Q: The target is a Rieske domain-containing protein from Tenacibaculum.

Target sequence: MKKVIVILFAILLYNCTDTNDDNNCFLGVVLNETVNLSNPQFINIQVPGGHTIANIGGRNIIIIRNNTSSFKAFDLQCPERNCTTPMTFDGLKLICPCTNKEYNSLNGSPIDGEGCFALEYNVIQVSNSALQISR

Starting nanobody, numbered sequentially along the chain: EVKLVESGGGLVQPGGSLRLSCAASGRSISTYNMGWYRQTPGKQRDLVAGILSSGITFYGDSVKGRFTISRDNTKNTVYLQMNSLKPEDTAVYYCAAYRFLPPPGGSDEYWGQGTQVTVSS

Folding the sequences together gives this model.
Amino acid sequence: MKKVIVILFAILLYNCTDTNDDNNCFLGVVLNETVNLSNPQFINIQVPGGHTIANIGGRNIIIIRNNTSSFKAFDLQCPERNCTTPMTFDGLKLICPCTNKEYNSLNGSPIDGEGCFALEYNVIQVSNSALQISR
Amino acid sequence: EVKLVESGGGLVQPGGSLRLSCAASGRSISTYNMGWYRQTPGKQRDLVAGILSSGITFYGDSVKGRFTISRDNTKNTVYLQMNSLKPEDTAVYYCAAYRFLPPPGGSDEYWGQGTQVTVSS
């Protein structure tokens, strides 16, 4: 009884470590950039539900405005990092053109349940016209 | 290529009104998001108002309720009606057109030359 319970807990802990919430697939990526929301390329994120794609700090980044006060930002590099073609966005999910894997645009989670997440950046609106995007 | 030409600027007293026009040529603006921006010397260009290709409009906080953006696709023109003008509205006003094209198309961005608006007694 006690020995079987310990083995089951060990199996569960091992499986939990394989589904790590941290994005270890993008180790070494650093970003700390401010974007000016008054630039025309960001006109779509002046409205809730809009999105835009921009080169920010040398990376291709999608910014999504979920509501009046909420922004999400994801790196468009496929999480496996062997794809030179940026991911696409269909209004709901990010899609890697090299693998056809799909990622949830809410938190970057892989839709098929396992593997790397898309890299989500921290986004803070620091003024009416500025977002700070960082990792 | 899209060419944008602003007009309708000038000198006006506080409380007055002006209507800016942005005439586009070379291509229909129907697929473009259009914006009015303004710049004072030594400052960054600020968004004043925008109208998306979908028709959705939005405004900078300092102009809400006073300015109205509109488009007339049959004249290939975007307008900015500016009412209740204040000295802080003094700036060069620029029209811009922006469209994102899916890869490999990149994006299109075009600017007008600007028109001066001066609000002064």
């Amino acid at each position: 009884m006690k020995k079987v319970i310990v083995i089951l807990f060990a199996i569960l802990l091992y499986n939990c470590t394989d589904t790590n919430d941290d994005n270890n697939c993008f180790l070494g990526v650093v970003l700390n950039e401010t974007v000016n929301l008054s630039n025309p390329q960001f006109i779509n994120i002046q409205v809730p539900g809009g999105h835009t794609i921009a080169n920010i700090g040398g990376r291709n980044i999608i910014i999504i405005r979920n509501n009046t006060s909420s922004f999400k930002a994801f790196d468009l590099q496929c999480p496996e990092r062997n794809c030179t073609t940026p991911m696409t966005f269909d209004g709901l999910k990010l899609i890697c053109p090299c693998t056809n894997k799909e990622y949830n645009s809410l938190n970057g989670s892989p839709i098929d349940g396992e593997g790397c997440f898309a890299l989500e950046y921290n986004v803070i609106q620091v003024s009416n016209s500025a977002l700070q995007i960082s990792r | 290529e899209v060419k944008l030409v602003e007009s309708g600027g000038g000198l006006v007293q506080p409380g007055g009104s002006l209507r800016l026009s942005c005439a586009a040529s070379g291509r229909s603006i129907s697929t473009y998001n259009m914006g009015w921006y303004r710049q004072t010397p030594g400052k960054q260009r600020d968004l004043v108002a925008g109208i998306l290709s979908s028709g959705i409009t939005f405004y900078g906080d300092s102009v809400k309720g006073r300015f109205t953006i509109s488009r007339d696709n049959t004249k290939n023109t975007v307008y900015l009606q500016m009412n209740s003008l204040k000295p802080e509205d003094t700036a060069v006003y620029y029209c811009a057109a922006y469209r994102f094209l899916p890869p490999p198309g990149g994006s299109d961005e075009y600017w007008g030359q600007g028109t001066q608006v001066t609000v002064s007694s």

A: All structures and binding outcomes here are computed predictions, with no experiment behind them.

Q: Is p.Pro104Ala in the nanobody an upgrade?

A: No, it is predicted to be a large downgrade from the parent, meaning the best design so far. Binder Pro104, in CDR3, has no lasting contact with the target, yet the alanine variant cannot be placed reliably. The contacts don't explain this; perhaps proline's ring helps shape the loop.

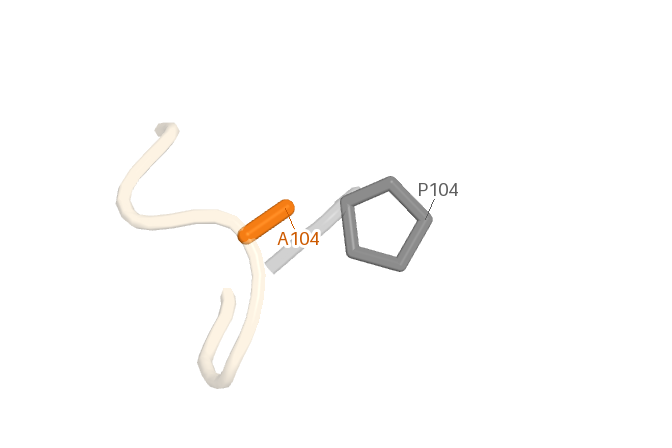
Close-up of p.Pro104Ala, old side chain gray and new one orange, with no target residue (otherwise blue) near enough to draw. Dashes in these pictures mark polar contacts in a single prediction; the text follows the consensus of the predictions, so the two can differ.

Q: Evaluate p.Tyr98Trp: better binder, worse binder, or equivalent?

A: A far worse binder, by prediction. Tyr98 in CDR3 rests against target Pro40 and Gln41, and with tryptophan no dependable binding mode emerges. Both residues are aromatic, so the larger ring or the missing hydroxyl may be responsible.

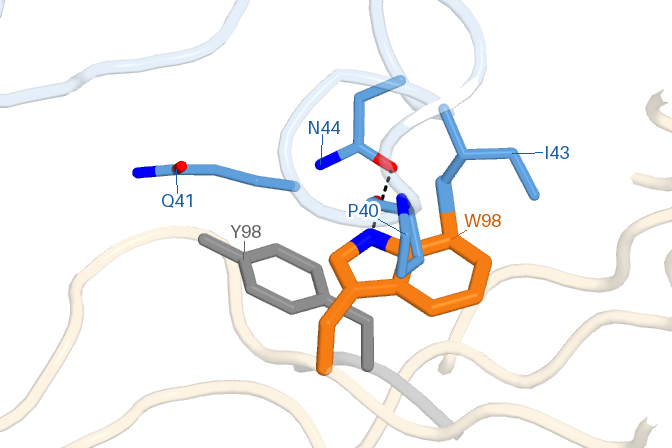
The p.Tyr98Trp substitution with target Pro40, Gln41, Ile43 and Asn44.

Q: Should I expect p.Phe58Met to boost binding?

A: No, expect a decline. Phe58 in CDR2 lies against target Ile43, Gln46 and Val47, while the methionine variant's placement is uncertain. Methionine is hydrophobic too, but a flexible chain may cover this patch less well than a flat ring.

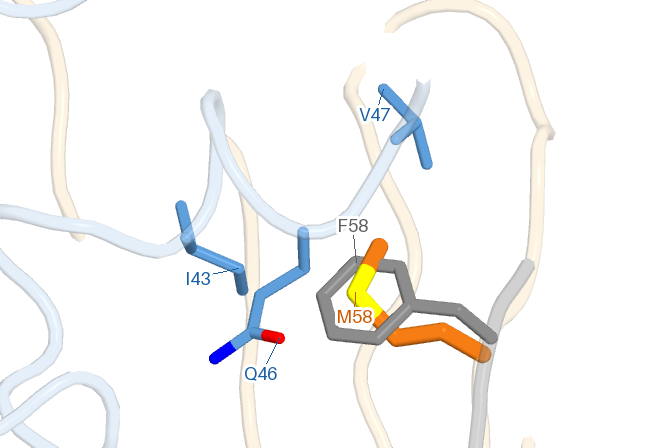
The p.Phe58Met substitution beside target Ile43, Gln46 and Val47.

Q: Would you expect p.Gly105Tyr to help this binder engage the target?

A: No, I expect it to hinder engagement. Gly105 in CDR3 makes no consistent target contact, and the tyrosine variant yields no trustworthy complex. Contacts offer no explanation, though glycine may allow a bend that tyrosine resists.

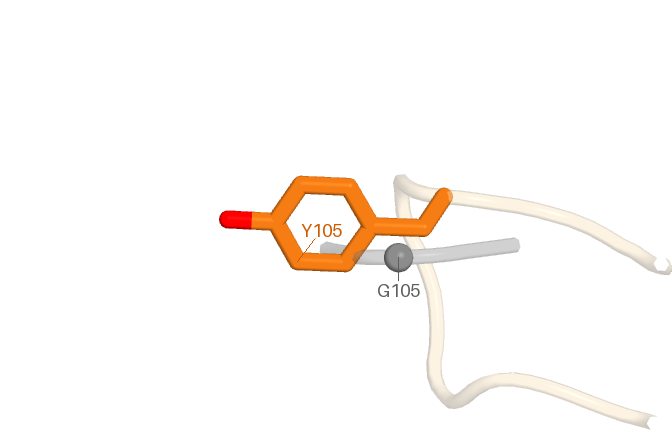
The p.Gly105Tyr variant laid onto the parent's pose, with no target residue close enough to show.

Q: Is p.Phe58Gln an upgrade?

A: No, a steep downgrade is predicted. The binder gives up the ring that meets target Ile43, Gln46 and Val47, and its position becomes unclear. A polar amide is probably a poor partner for isoleucine and valine.

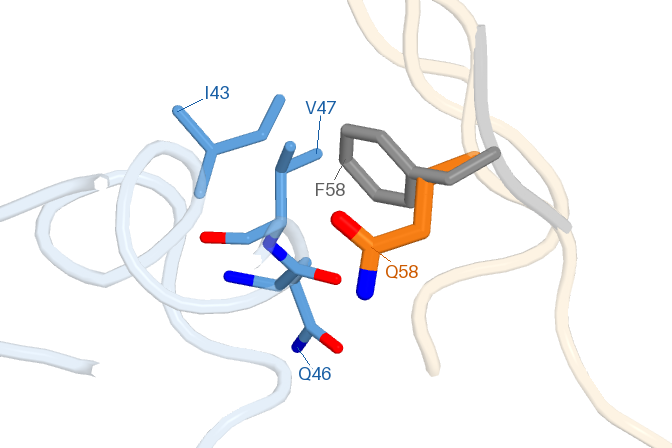
The p.Phe58Gln variant overlaid on the parent's pose, near target Ile43, Gln46 and Val47.

Q: How does p.Leu52Ile rate: better, worse, or equivalent?

A: Much worse, as modelled. Leu52 in CDR2 touches target Ile43, whereas the isoleucine variant finds no convincing fit. These side chains have the same size but branch at different points, which suggests that shape matters here.

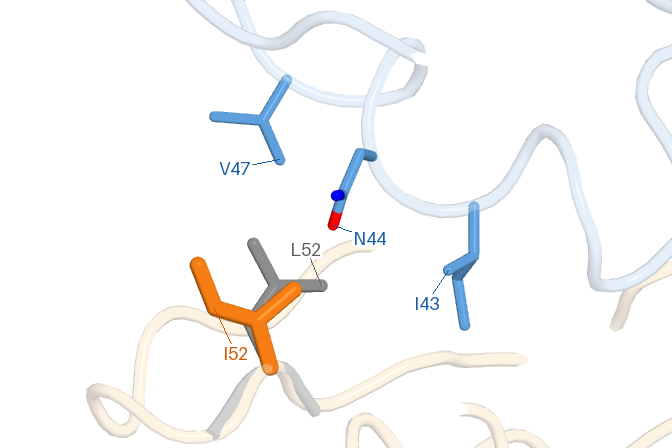
The p.Leu52Ile variant laid onto the parent's pose, with target Ile43, Asn44 and Val47.

Q: Should I expect a boost from p.Glu109Leu?

A: No, expect a sharp decline. Glu109 in CDR3 sits against target Pro40, and with leucine the complex is uncertain. Glutamate may offer its carbon stem to the proline while keeping its charged tip in water, an arrangement leucine cannot copy.

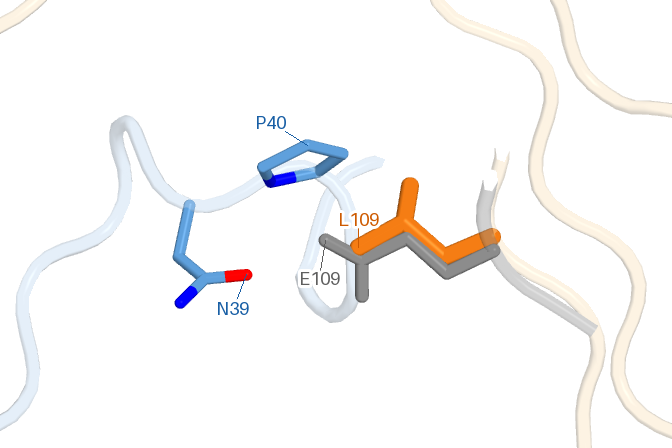
The p.Glu109Leu substitution next to target Asn39 and Pro40.

Q: Would p.Leu52Thr help the binder engage?

A: No, it is predicted to hinder engagement severely. Binder Leu52 leans on target Ile43, but the threonine variant has no well-defined placement. Threonine is shorter, more polar and, like isoleucine, branched next to the backbone, any of which could spoil the fit.

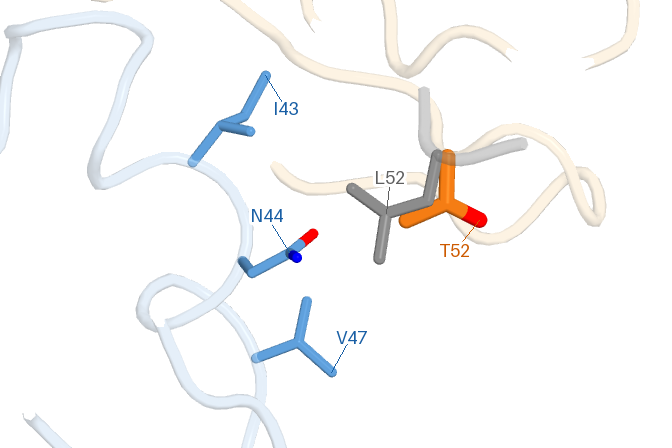
The p.Leu52Thr variant superposed on the parent's pose, with target Ile43, Asn44 and Val47.

Q: Does p.Tyr98Leu count as an upgrade?

A: No, it is a major downgrade in the predictions. The binder tyrosine's contact with target Pro40 and Gln41 gives way to an unreliable complex. Since tryptophan also fares badly, the site seems to need something more specific than hydrophobic bulk.

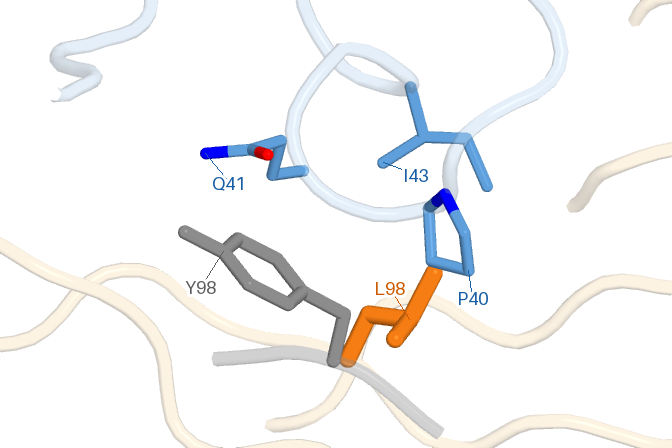
The p.Tyr98Leu variant laid onto the parent's pose, beside target Pro40, Gln41 and Ile43.

Q: Evaluate p.Phe58Asn: better, worse, or equivalent?

A: Far worse, by prediction. Without its phenyl ring against target Ile43, Gln46 and Val47, the binder again lacks a clear position. Asparagine is short and polar, so it likely supplies neither the reach nor the nonpolar surface.

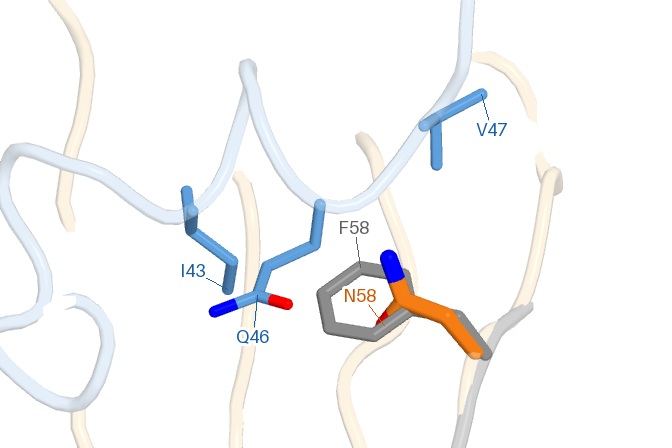
The p.Phe58Asn variant overlaid on the parent's pose, with target Ile43, Gln46 and Val47.

Q: The parent is still the starting design. Should I expect p.Asn33Ser to boost binding?

A: Yes, a large boost is predicted, and this variant becomes the parent. In CDR1, Ser33 touches target Ile43 and hydrogen bonds to target Asn44, just as asparagine does. The gains appear in CDR3, where Ala96 now meets target Pro40 and Tyr98 reaches target Ile43. The smaller side chain may let the surfaces settle closer while preserving the hydrogen bond.

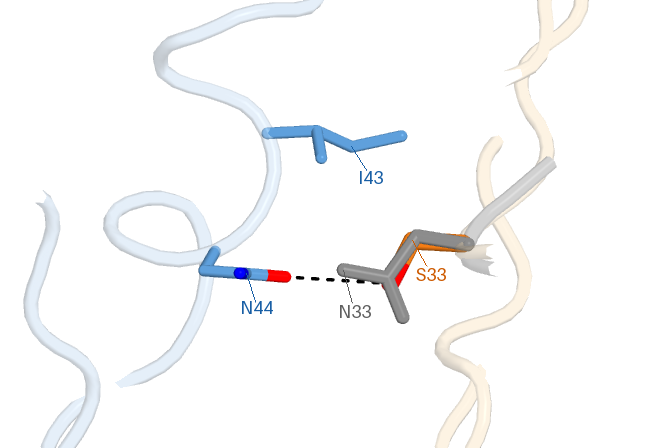
The p.Asn33Ser substitution with target Ile43 and Asn44.

Q: Would you expect p.Leu52Phe to help this new parent engage?

A: No, I expect it to hinder engagement greatly. In this parent, Leu52 contacts target Ile43 and Val47; with phenylalanine, no credible arrangement appears. The ring may be too bulky. Together with isoleucine and threonine, this points to a preference for leucine's particular shape.

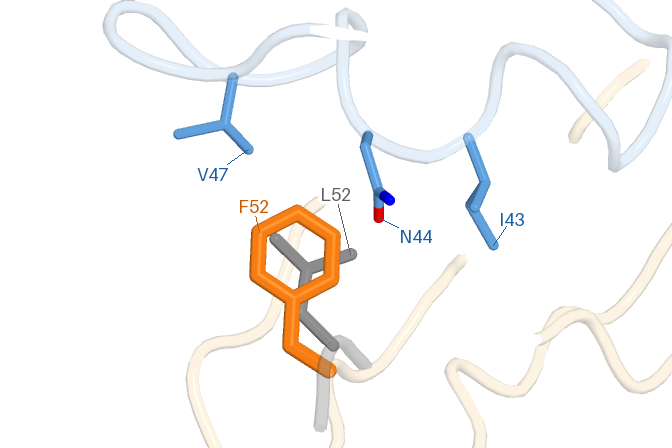
The p.Leu52Phe substitution among target Ile43, Asn44 and Val47.

Q: Is p.Phe100Glu an upgrade?

A: Yes, a large predicted upgrade, and it joins Ser33 in the parent. Phe100 in CDR3 rests on target Ile53, whereas Glu100 hydrogen bonds to that residue's backbone. Binder Pro104 also gains contact with target Pro86. Target Ile53 lies in a strand, and a carboxylate can accept a hydrogen bond from an exposed backbone NH, which may anchor the loop more precisely than a ring does.

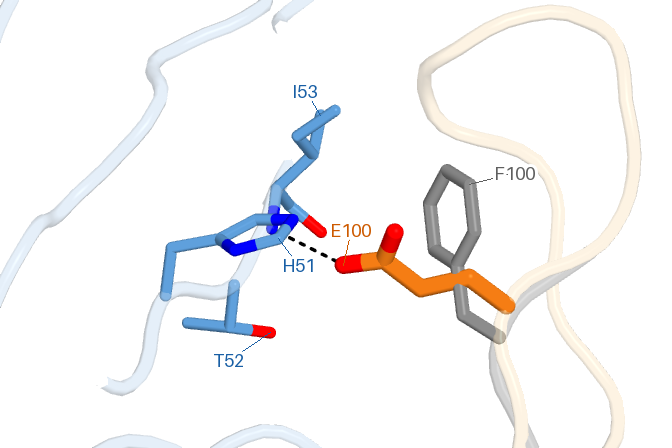
The p.Phe100Glu substitution alongside target His51, Thr52 and Ile53.

Q: With Glu100 in place, is p.Ser33Asn better, worse, or equivalent?

A: Far worse, as computed. Binder Asn33 keeps the contact with target Ile43 and the hydrogen bond to Asn44. However, binder Leu52, Tyr98 and Pro104 lose touch with target Val47, Ile43 and Pro86, respectively. Target Ser38 picks up a contact from binder Tyr37 and a backbone hydrogen bond with binder Leu47, apparently too little to compensate. Serine is thus favored with either residue at binder position 100.

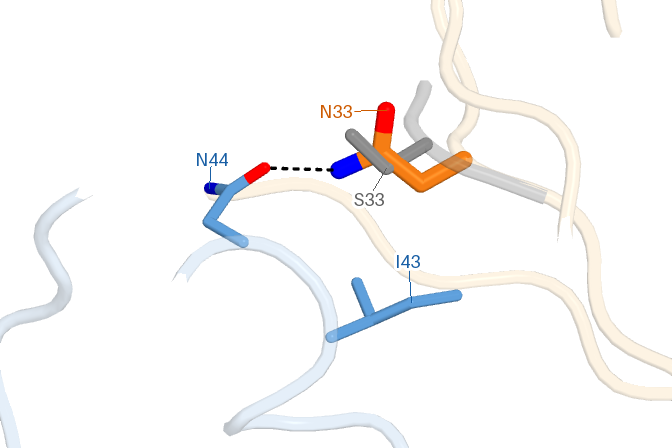
The p.Ser33Asn substitution beside target Ile43 and Asn44.

Q: Should I expect p.Ser33Met to boost binding?

A: No, expect a steep decline. Binder Met33 touches target Ile43 and Asn44 but lacks serine's hydrogen bond. The binder shifts, and its Tyr98 loses target Ile43. Asparagine costs that same contact, suggesting that extra bulk here disturbs the neighboring fit.

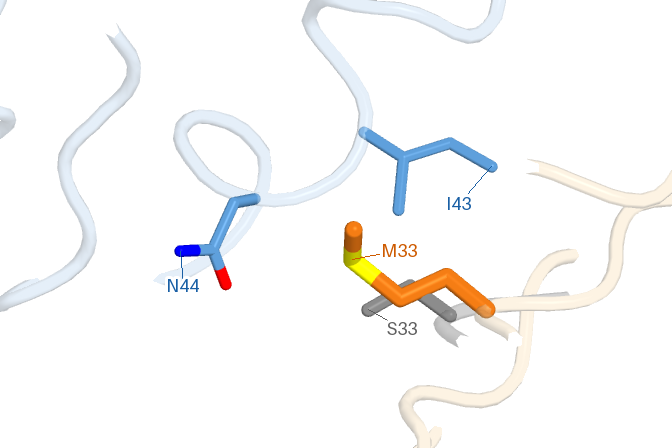
The p.Ser33Met substitution near target Ile43 and Asn44.

Q: Would p.Pro104Leu help engagement?

A: No, it is expected to hinder it. In the current parent, Pro104 lies against target Pro86 and Thr88, while leucine meets target Thr85 and Pro86 instead. Losing Thr88 may matter, but alanine also fares poorly in a design without that contact, so proline's rigidity is a plausible reason for both trials.

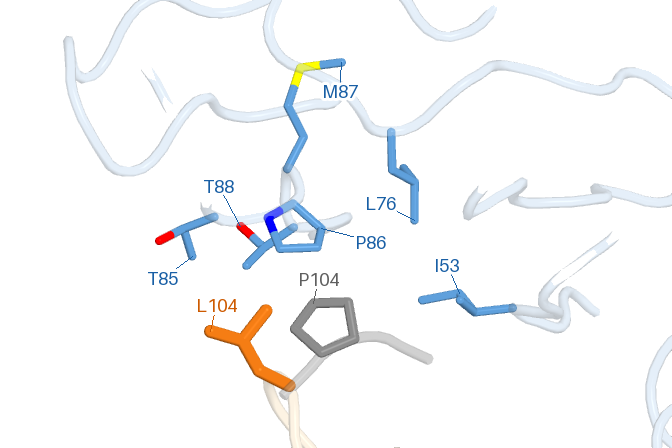
The p.Pro104Leu substitution with nearby target residues, including Thr85, Pro86 and Thr88.

Q: Is p.Phe58Ser an upgrade?

A: No, a large downgrade is predicted. Binder Ser58 retains contact with target Gln46 but loses Ile43 and Val47. New contacts from binder Tyr37 to target Ser38 and from binder Glu100 to target Ile53 do not make up the difference. Covering the hydrophobic residues appears to be the ring's main contribution.

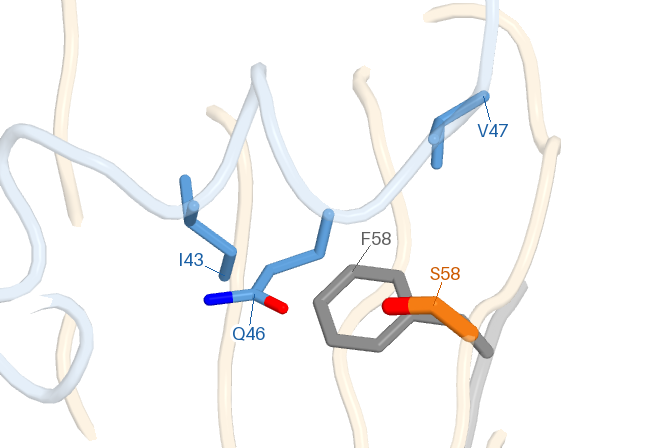
The p.Phe58Ser substitution facing target Ile43, Gln46 and Val47.

Q: Which design ranks best overall?

A: The one carrying p.Asn33Ser + p.Phe100Glu. It is predicted to be far better than the start, and its interface is modelled with confidence.

Its sequence is: EVKLVESGGGLVQPGGSLRLSCAASGRSISTYSMGWYRQTPGKQRDLVAGILSSGITFYGDSVKGRFTISRDNTKNTVYLQMNSLKPEDTAVYYCAAYRELPPPGGSDEYWGQGTQVTVSS

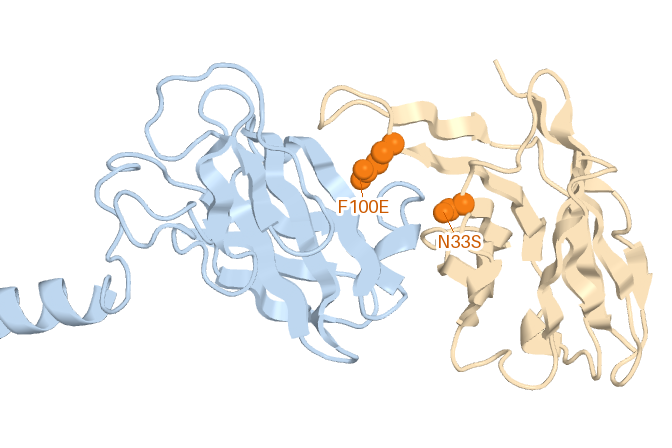
The whole final complex, target pale blue and binder pale orange, with binder Ser33 and Glu100 side chains as orange spheres.

Q: What does this target want from a binder?

A: The predictions favor a close fit around the target's stretch from Pro40 to Val47. Target Pro40 is surrounded by framework Tyr37 and Trp111 and by CDR3 Ala96, Tyr98 and Glu109. The target patch of Ile43, Gln46 and Val47 is covered by binder Leu47, Leu52, Ile56 and Phe58. Of these binder residues, Tyr37, Leu47, Ile56, Ala96 and Trp111 are never varied, so their importance rests on contacts alone.

Among the side chains tried, the predictions favor a small hydrogen-bonding serine at binder position 33, leucine's shape at 52, a phenyl ring at 58, tyrosine at 98 and glutamate at 109. They also favor glutamate at 100, paired with the backbone of target Ile53, and keeping Pro104 and Gly105, probably for loop shape.

They argue against added bulk at binder position 33, polar or flexible replacements at 58, and assuming that a similar side chain will serve at 52 or 98. Hydrophobic groups seem to pay off where their shape matches the target, and polar groups where they find a partner without crowding their neighbors.